Editing an antibody Fv against a DUF2288 protein

The target was a DUF2288 domain-containing protein from Myxococcota, possibly a single domain of it: MRETLLASMGPIEFSDIRAHLARGAVILVDPSLDLLEVGEAVARDDKARVGTWIEKGLIGKPTLEQIEAWSKIEGPAWTSLVVQPFVLIREGVTSNEPS

The starting Fv, with heavy (H:) and light (L:) chains each numbered sequentially: VH: QVQLQESGAELVRPGASVKLSCKASGYTFNDPFMNWVKQRPGQGLEWIGNINLFLNTINYNQKFKDKATLTVDKSSNTAYIQLSSPTSEDSAVYYCTRYDDDIPYWGQGTTLTVSA VL: DIQLTQSPALMSASPGEKVTMTCSASSSAYVIYWYQQKPRSSPKPWIYLTSKLASGVPARFSGSGSGTSYSLTISSMEAEDAATYYCQQALNGLWTFGGGTKLELK

Folding the sequences together gives this model.
């Protein structure tokens, strides 16, 4: 599982995020969280951990204001992680951060 | 490719609750939602809402929040829409639809007729 | 809520004419979908991600736009193109449809 998730991790630009937003698939992950750790919890259907992060505002849908701000940024300014059927998005480009 | 098998046409009396179904097969993992759309004869398309097939979370169009109840049975991969207290205004074709890759696929529609 | 307004509601075109119809959004939509619908049929995906043609859609169709202004264009009208066209946005999985443009063969 962790290897498969890590293989899907990479930089993404707004033009690609738009498609995932249109499918309702985007989960915005706070920069304070480890993207792989969140991805593993989602993949395992760990409702308690995911629910706690939602209640704390650490994961959720991006706001319209955030999306508008993203639309003005060119190039790959985000990191994506695919956890079918979702795409987790964290601001900033990451090169293989340890968890 | 996703395939959507919808329940058949319904004729109901006013006030009799009705529940329409949409069974998905050929499932893809890139779309978490089943969407429901209403179309009255000669009218445009209205989004009713969607249900997340993995989390059972629901988004409603506010117009339909007191009319429609969306549910899912994960074991049969079947989504449902229940219409409360139907009136003639609820007579329409009801579509289920969901993405397969970046393209929304639509069922053939279920015609609901609410008799006078 | 992003509202979509399609213009015109009704139009006619002769074979060979260029057809353009518009979809205006109340705020930035970022991605627009288009559907073709003929009588007694479900809507068919026609254009997705603003500008990409769905499978089987003739190359005479194109989609364009950004921000709040989007369009569907037919470079040369054919009889089979007579239909109603709907635009749709789906930001964060929340759908809105335009009111439709009915295109008739003149």
């Amino acid at each position: 599982m962790r290897e498969t998730l890590l293989a899907s991790m990479g930089p993404i630009e707004f033009s690609d995020i738009r498609a995932h937003l249109a499918r309702g698939a985007v989960i915005l992950v706070d920069p304070s969280l480890d993207l792989l750790e969140v991805g593993e919890a989602v993949a395992r259907d760990d409702k308690a951990r995911v629910g706690t992060w939602i209640e704390k505002g650490l994961i959720g849908k991006p706001t319209l204001e955030q999306i508008e701000a993203w639309s003005k940024i060119e190039g790959p300014a985000w990191t994506s992680l695919v956890v079918q059927p979702f795409v987790l998005i964290r601001e900033g480009v990451t090169s293989n951060e340890p968890s | 490719q996703v395939q959507l098998q919808e329940s058949g046409a319904e004729l109901v009396r006013p006030g009799a609750s009705v529940k329409l179904s949409c069974k998905a097969s050929g499932y893809t993992f890139n779309d978490p939602f089943m969407n429901w759309v209403k179309q009255r004869p000669g009218q445009g398309l209205e989004w009713i809402g969607n249900i997340n097939l993995f989390l059972n979370t629901i988004n409603y169009n506010q117009k339909f929040k007191d009319k429609a109840t969306l549910t899912v049975d994960k074991s049969s991969n079947t989504a449902y829409i229940q219409l409360s207290s139907p009136t003639s205004e609820d007579s329409a074709v009801y579509y289920c639809t969901r993405y397969d890759d970046d393209i929304p696929y639509w069922g053939q529609g279920t015609t609901l007729t609410v008799s006078a | 809520d992003i509202q979509l307004t399609q213009s015109p509601a009704l139009m006619s075109a002769s074979p060979g004419e260029k057809v353009t119809m518009t979809c205006s959004a109340s705020s930035s939509a970022y991605v627009i979908y288009w559907y073709q619908q003929k009588p007694r049929s479900s809507p068919k995906p026609w254009i997705y991600l603003t500008s990409k043609l769905a499978s089987g859609v003739p190359a005479r169709f194109s989609g364009s736009g950004s921000g709040t202004s989007y369009s569907l264009t037919i470079s040369s009208m054919e009889a089979e193109d007579a239909a109603t066209y709907y635009c749709q946005q789906a930001l964060n999985g929340l759908w809105t449809f335009g009111g439709g443009t009915k295109l008739e063969l003149k």

All the structures and changes in binding here were predictions, not measurements.

Candidate 1. For binding, L:S28Y/L91Q was predicted to be strongly detrimental. L:Ser28, in CDR-L1, had grazed the target's Glu68, while L:Leu91, in CDR-L3, lay against Leu21, Leu64 and Ile67 (unprefixed residues are the target's). Glutamine may have suited that greasy patch poorly, but no reliable pose emerged. The starting design remained the parent.

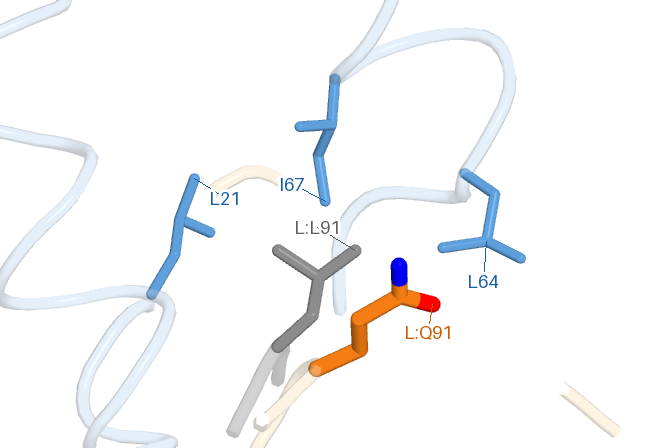
L:L91Q with Leu21, Leu64 and Ile67; close-ups show old side chains in gray, new ones in orange and target residues in blue. These views use one predicted model apiece and draw its polar contacts as dashes; the text follows the consensus of the predictions, so the two can differ.

Candidate 2. The H:L55P/L:Y30W variant was predicted to associate less readily than the parent. H:Leu55, in CDR-H2, had touched Phe86. L:Tyr30 had contacted Phe14, Arg18, Ile67 and Ser71, hydrogen bonding to Arg18 and Glu68. Proline restricts a loop and tryptophan needs more room, but without a trustworthy pose the cause stayed open.

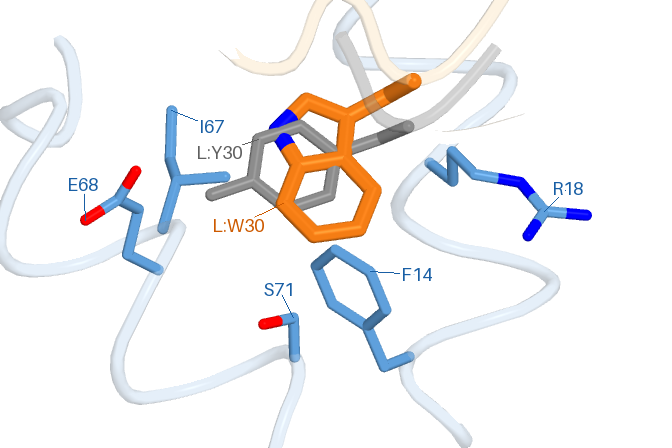
L:Y30W with Phe14, Arg18, Ile67, Glu68 and Ser71.

Candidate 3. With H:L55F/L:A90G, affinity was expected to increase. H:Phe55 left Phe86 for Ile54, Gly60 and Lys61, while L:Gly90 gave up alanine's packing against Ala22. The ring's broader footing plausibly helped, though neither edit was tested alone. This became the parent.

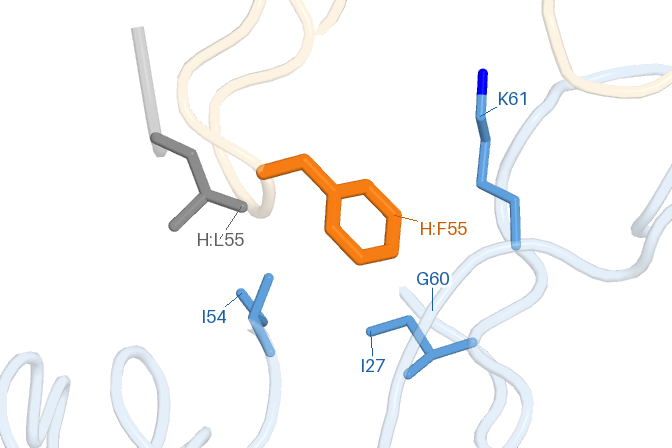
H:L55F with Ile27, Ile54, Gly60 and Lys61, the old binder superimposed on the new pose.

Candidate 4. For binding, H:F33N/D101N/L:G93D was computed to be beneficial. L:Asp93 formed a salt bridge with Lys61, where glycine had offered little, and L:Asn92 reached Leu64. H:Asn33 surrendered the ring's packing on Gly24 and Phe86, and H:101 still only brushed Arg23. The charge pair may have outweighed those losses and lost hydrogen bonds to Glu68 and Leu21. All three edits were kept.

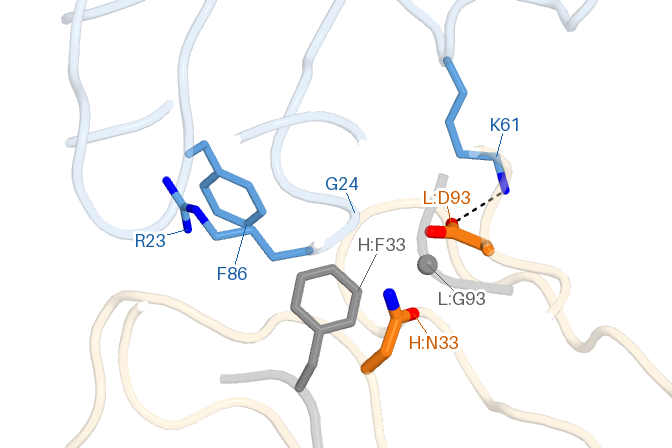
H:F33N/L:G93D with Arg23, Gly24, Lys61 and Phe86.

Candidate 5. The H:F55W/L:L91Y variant was modelled as binding less readily than the parent. Tryptophan added Ile59 to phenylalanine's contacts, and L:Tyr91 left Leu21 for Leu64, hydrogen bonding to its backbone. However, H:Phe54 lost Ile59, and L:Tyr30 lost Phe14 and Ser71. The larger rings may have displaced their neighbours, and the parent stayed.

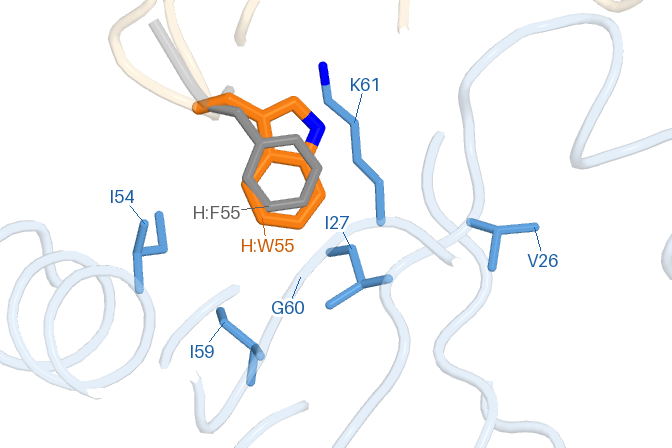
H:F55W with Val26, Ile27, Ile54, Ile59, Gly60 and Lys61.

Candidate 6. With H:N30T/L:G90A/D93G, affinity was expected to decrease. H:Thr30 made a backbone hydrogen bond to Arg23, L:Ala90 regained Ala22, and L:Gly93 bonded to Leu21's backbone. But the Lys61 salt bridge vanished, and L:Val31 left Arg18 and Ala22. The new hydrogen bonds apparently could not compensate.

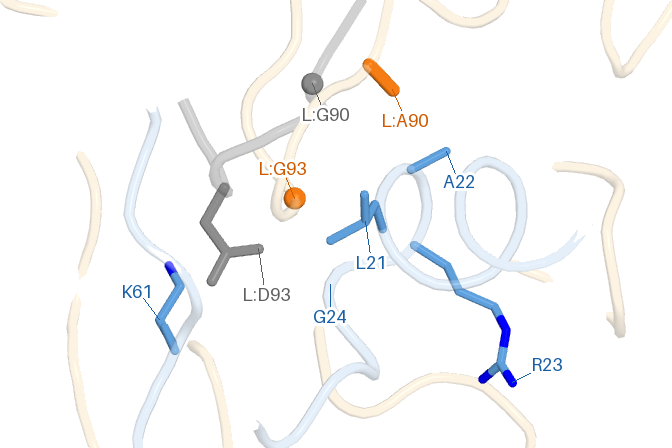
L:D93G/G90A with Leu21, Ala22, Arg23, Gly24 and Lys61.

Candidate 7. For binding, H:D31N/F54L/L:G90L was predicted to be very damaging. H:Phe54 had nestled among Ile27, Val42, Val50, Ile59 and Phe86, whereas H:Asp31 only skimmed Pro85, and L:Gly90 lay close to Leu21 and Ala22. Leucine might have crowded the space at L:90, but no dependable pose was available to show it.

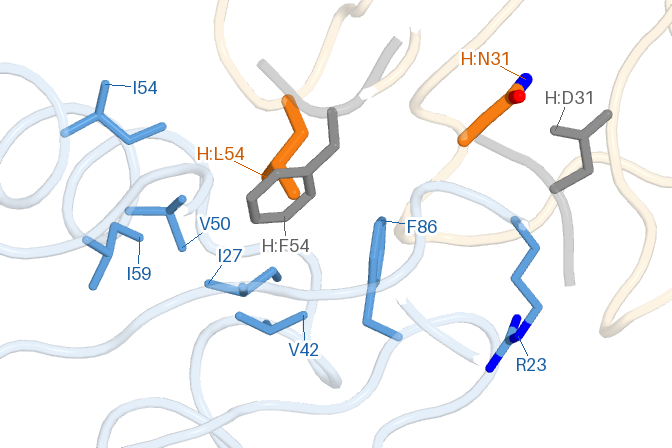
H:F54L/D31N with Arg23, Ile27, Val42, Val50, Ile54, Ile59 and Phe86.

Candidate 8. The H:D31K/P32L variant was predicted to associate more readily than the parent. In CDR-H1, lysine replaced a nearly idle aspartate, pairing with Asp45 and resting against Phe86. H:Leu32 covered Ala25, Pro85 and Phe86, where proline had met Gly24 and Phe86. Complementary charge and wider nonpolar contact probably both contributed, and this became the parent.

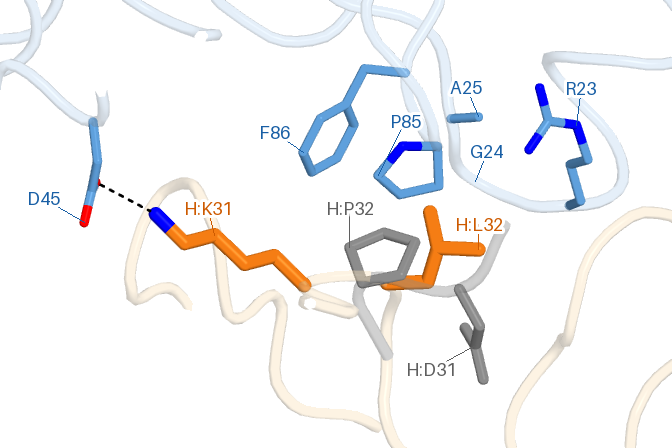
H:P32L/D31K with Arg23, Gly24, Ala25, Asp45, Pro85 and Phe86.

Candidate 9. With L:Y30F/D93T, affinity was expected to fall sharply. L:Phe30 preserved tyrosine's contacts and added Ile67. L:Thr93 still touched Lys61 but, being uncharged, could not form the salt bridge. That seemed the likelier cause, although the missing tyrosine hydroxyl could not be excluded.

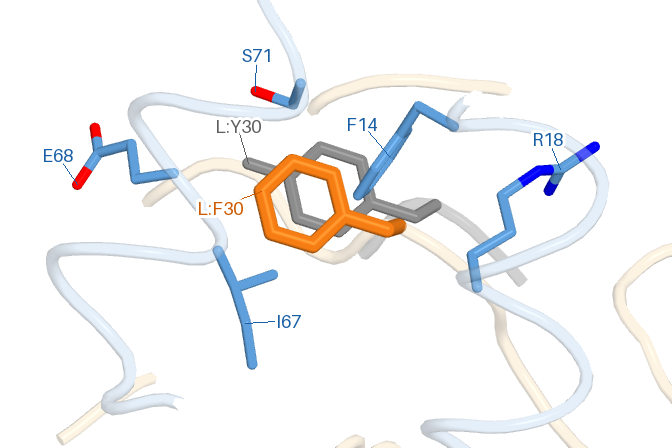
L:Y30F with Phe14, Arg18, Ile67, Glu68 and Ser71.

Candidate 10. For binding, H:N33I/N56G was computed to be detrimental. H:Ile33 settled against Gly24, which asparagine had only grazed, and H:56 had no lasting contact in either form. Meanwhile H:Leu32 lost Ala25 and H:Phe55 lost Ile59, suggesting that the edits had unsettled their neighbours.

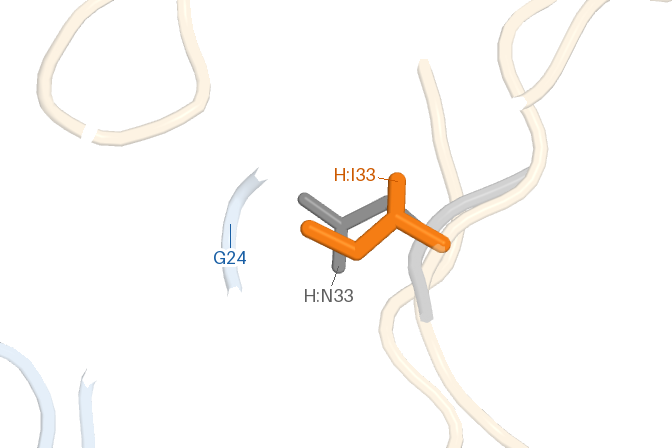
H:N33I with Gly24.

Candidate 11. The H:F54I/L:L49M variant was predicted to bind far less readily than the parent. Of phenylalanine's hydrophobic partners, H:Ile54 retained only Phe86, perhaps because its short, branched side chain could not reach the rest. In CDR-L2, methionine lost leucine's contact with Ala19. Either loss could have mattered.

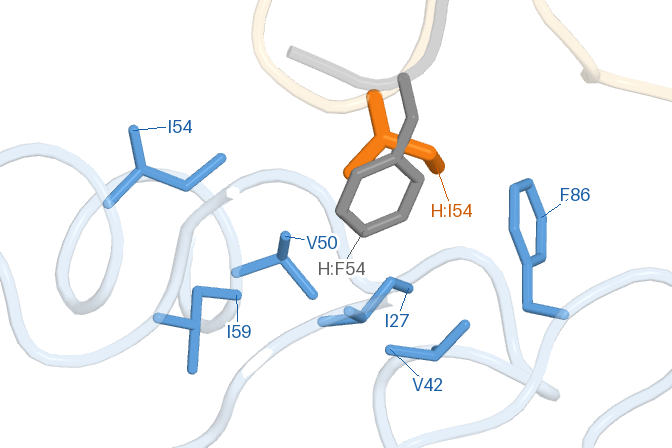
H:F54I with Ile27, Val42, Val50, Ile54, Ile59 and Phe86.

Candidate 12. With H:N30T/L:V31Y/L91F, affinity was expected to drop steeply. H:Thr30 held no stable contact, while L:Tyr31 extended valine's footprint from Arg18 to Ala19 and Ala22. L:Phe91 abandoned Leu21 and Ala22 for Leu64 and Ile67, and L:Tyr30 lost Ser71. As in candidate 5, a ring at L:91 went with leaving Leu21, hinting at a poor fit.

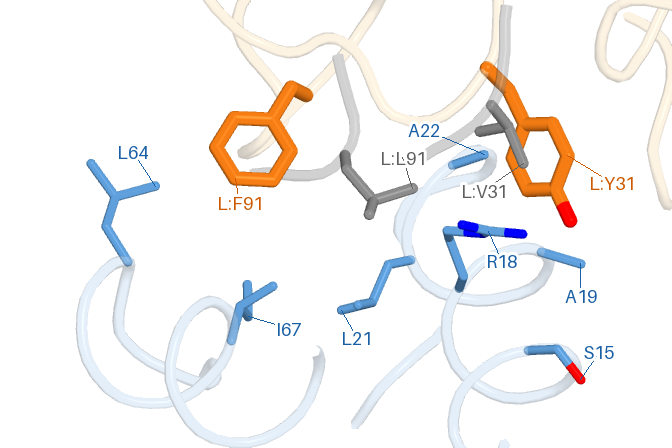
L:L91F/V31Y with Ser15, Arg18, Ala19, Leu21, Ala22, Leu64 and Ile67.

Candidate 13. For binding, H:Y99H/L:L91M was predicted to be about neutral. In CDR-H3, histidine kept tyrosine's contact with Arg23 but lost Ala22. Flexible L:Met91 held Leu21 and Ala22 and added Arg18 and Ile67. The edits may have cancelled, or both been tolerated; the parent was retained.

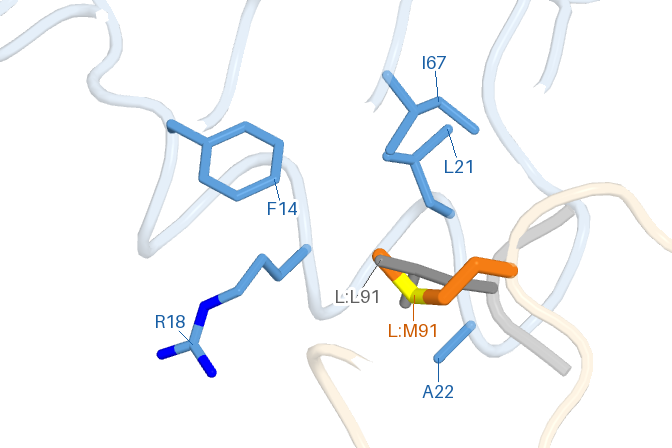
L:L91M with Phe14, Arg18, Leu21, Ala22 and Ile67.

Candidate 14. The H:F54A/L:N92L variant was modelled as associating much less readily than the parent. H:Ala54 touched only Phe86, H:Lys31 lost its Asp45 bridge, and H:Leu32 left Ala25 and Phe86. L:Leu92 added Pro62 and Ile67, and H:Asp102 paired with Arg23, but these gains apparently could not offset vacating the hydrophobic pocket.

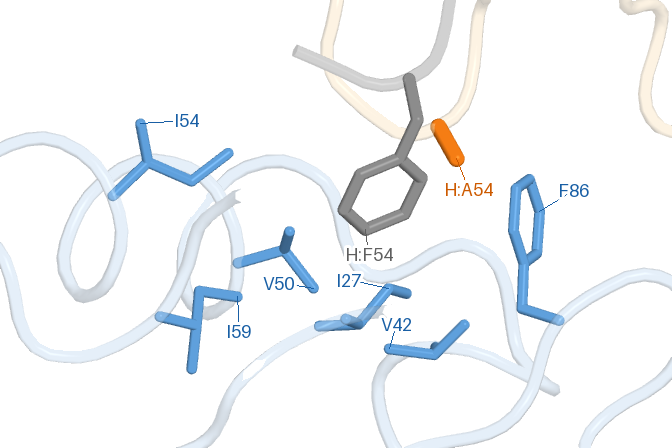
H:F54A with Ile27, Val42, Val50, Ile54, Ile59 and Phe86.

Candidate 15. With H:F54L/L:L91V, affinity was expected to stay roughly level. H:Leu54 kept only Ile27 and Phe86, and L:Val91 only Leu21, so the contacts did not readily explain the tie. Leucine seemed tolerable at H:54, pointing suspicion in candidate 7 toward the other edits. The parent stayed.

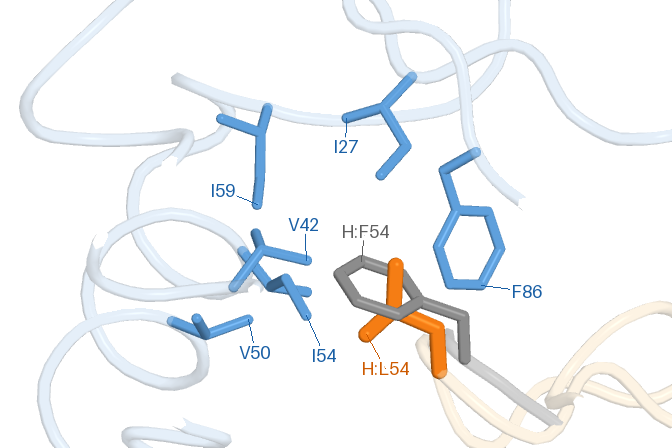
H:F54L with Ile27, Val42, Val50, Ile54, Ile59 and Phe86.

Candidate 16. For binding, H:L32F/F55M was predicted to be detrimental. H:Phe32 held none of leucine's contacts, and H:Met55 kept Ile54, Gly60 and Lys61 but lost Ile27 and Ile59. The Asp45 bridge also broke, perhaps because the ring at H:32 disturbed its loop.

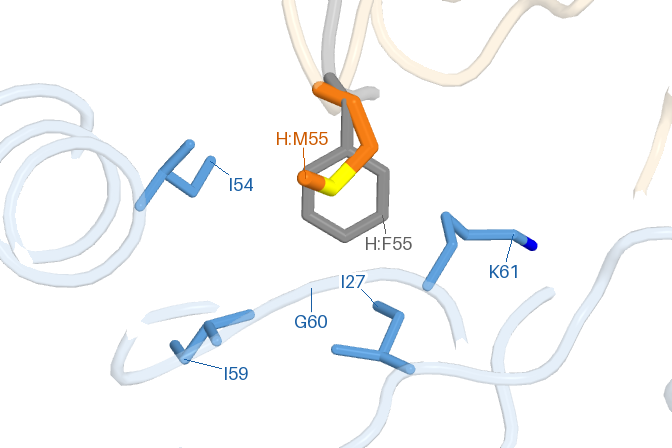
H:F55M with Ile27, Ile54, Ile59, Gly60 and Lys61.

The best design was therefore candidate 8, carrying H:D31K/P32L/F33N/L55F/D101N and L:A90G/G93D. It had a confidently modelled interface and was predicted to bind far better than the start.

Its sequence was: VH: QVQLQESGAELVRPGASVKLSCKASGYTFNKLNMNWVKQRPGQGLEWIGNINLFFNTINYNQKFKDKATLTVDKSSNTAYIQLSSPTSEDSAVYYCTRYDNDIPYWGQGTTLTVSA VL: DIQLTQSPALMSASPGEKVTMTCSASSSAYVIYWYQQKPRSSPKPWIYLTSKLASGVPARFSGSGSGTSYSLTISSMEAEDAATYYCQQGLNDLWTFGGGTKLELK

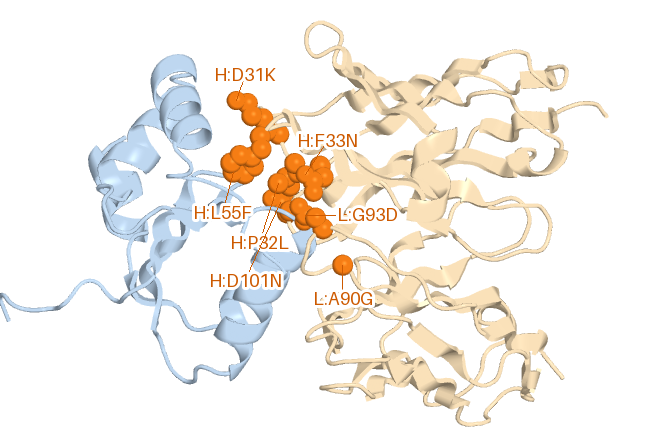
The whole final complex, with the target in pale blue, the binder in pale orange and side chains that differ from the start as orange spheres.

So what did this target want? Allowing that the edits always came in groups, the predictions favored hydrophobic packing supported by complementary charges. On the heavy chain, that meant phenylalanine, or possibly leucine, at H:54 in the pocket around Ile27 and Phe86, phenylalanine at H:55 over Ile54 and Ile59 to Lys61, and leucine at H:32 against Ala25, Pro85 and Phe86. The favored charges were lysine at H:31, facing Asp45, and aspartate at L:93, facing Lys61.

Along the helical stretch from Phe14 to Arg23, the predictions favored keeping L:Tyr30, L:Val31, L:Tyr33, L:Leu49 and H:Tyr99 (or perhaps histidine), with glycine at L:90 and a nonpolar, nonaromatic side chain at L:91 touching Leu21. They argued against alanine or isoleucine at H:54, uncharged residues at L:93, rings at H:32 or L:91, and bulk that gained contacts at its neighbours' expense.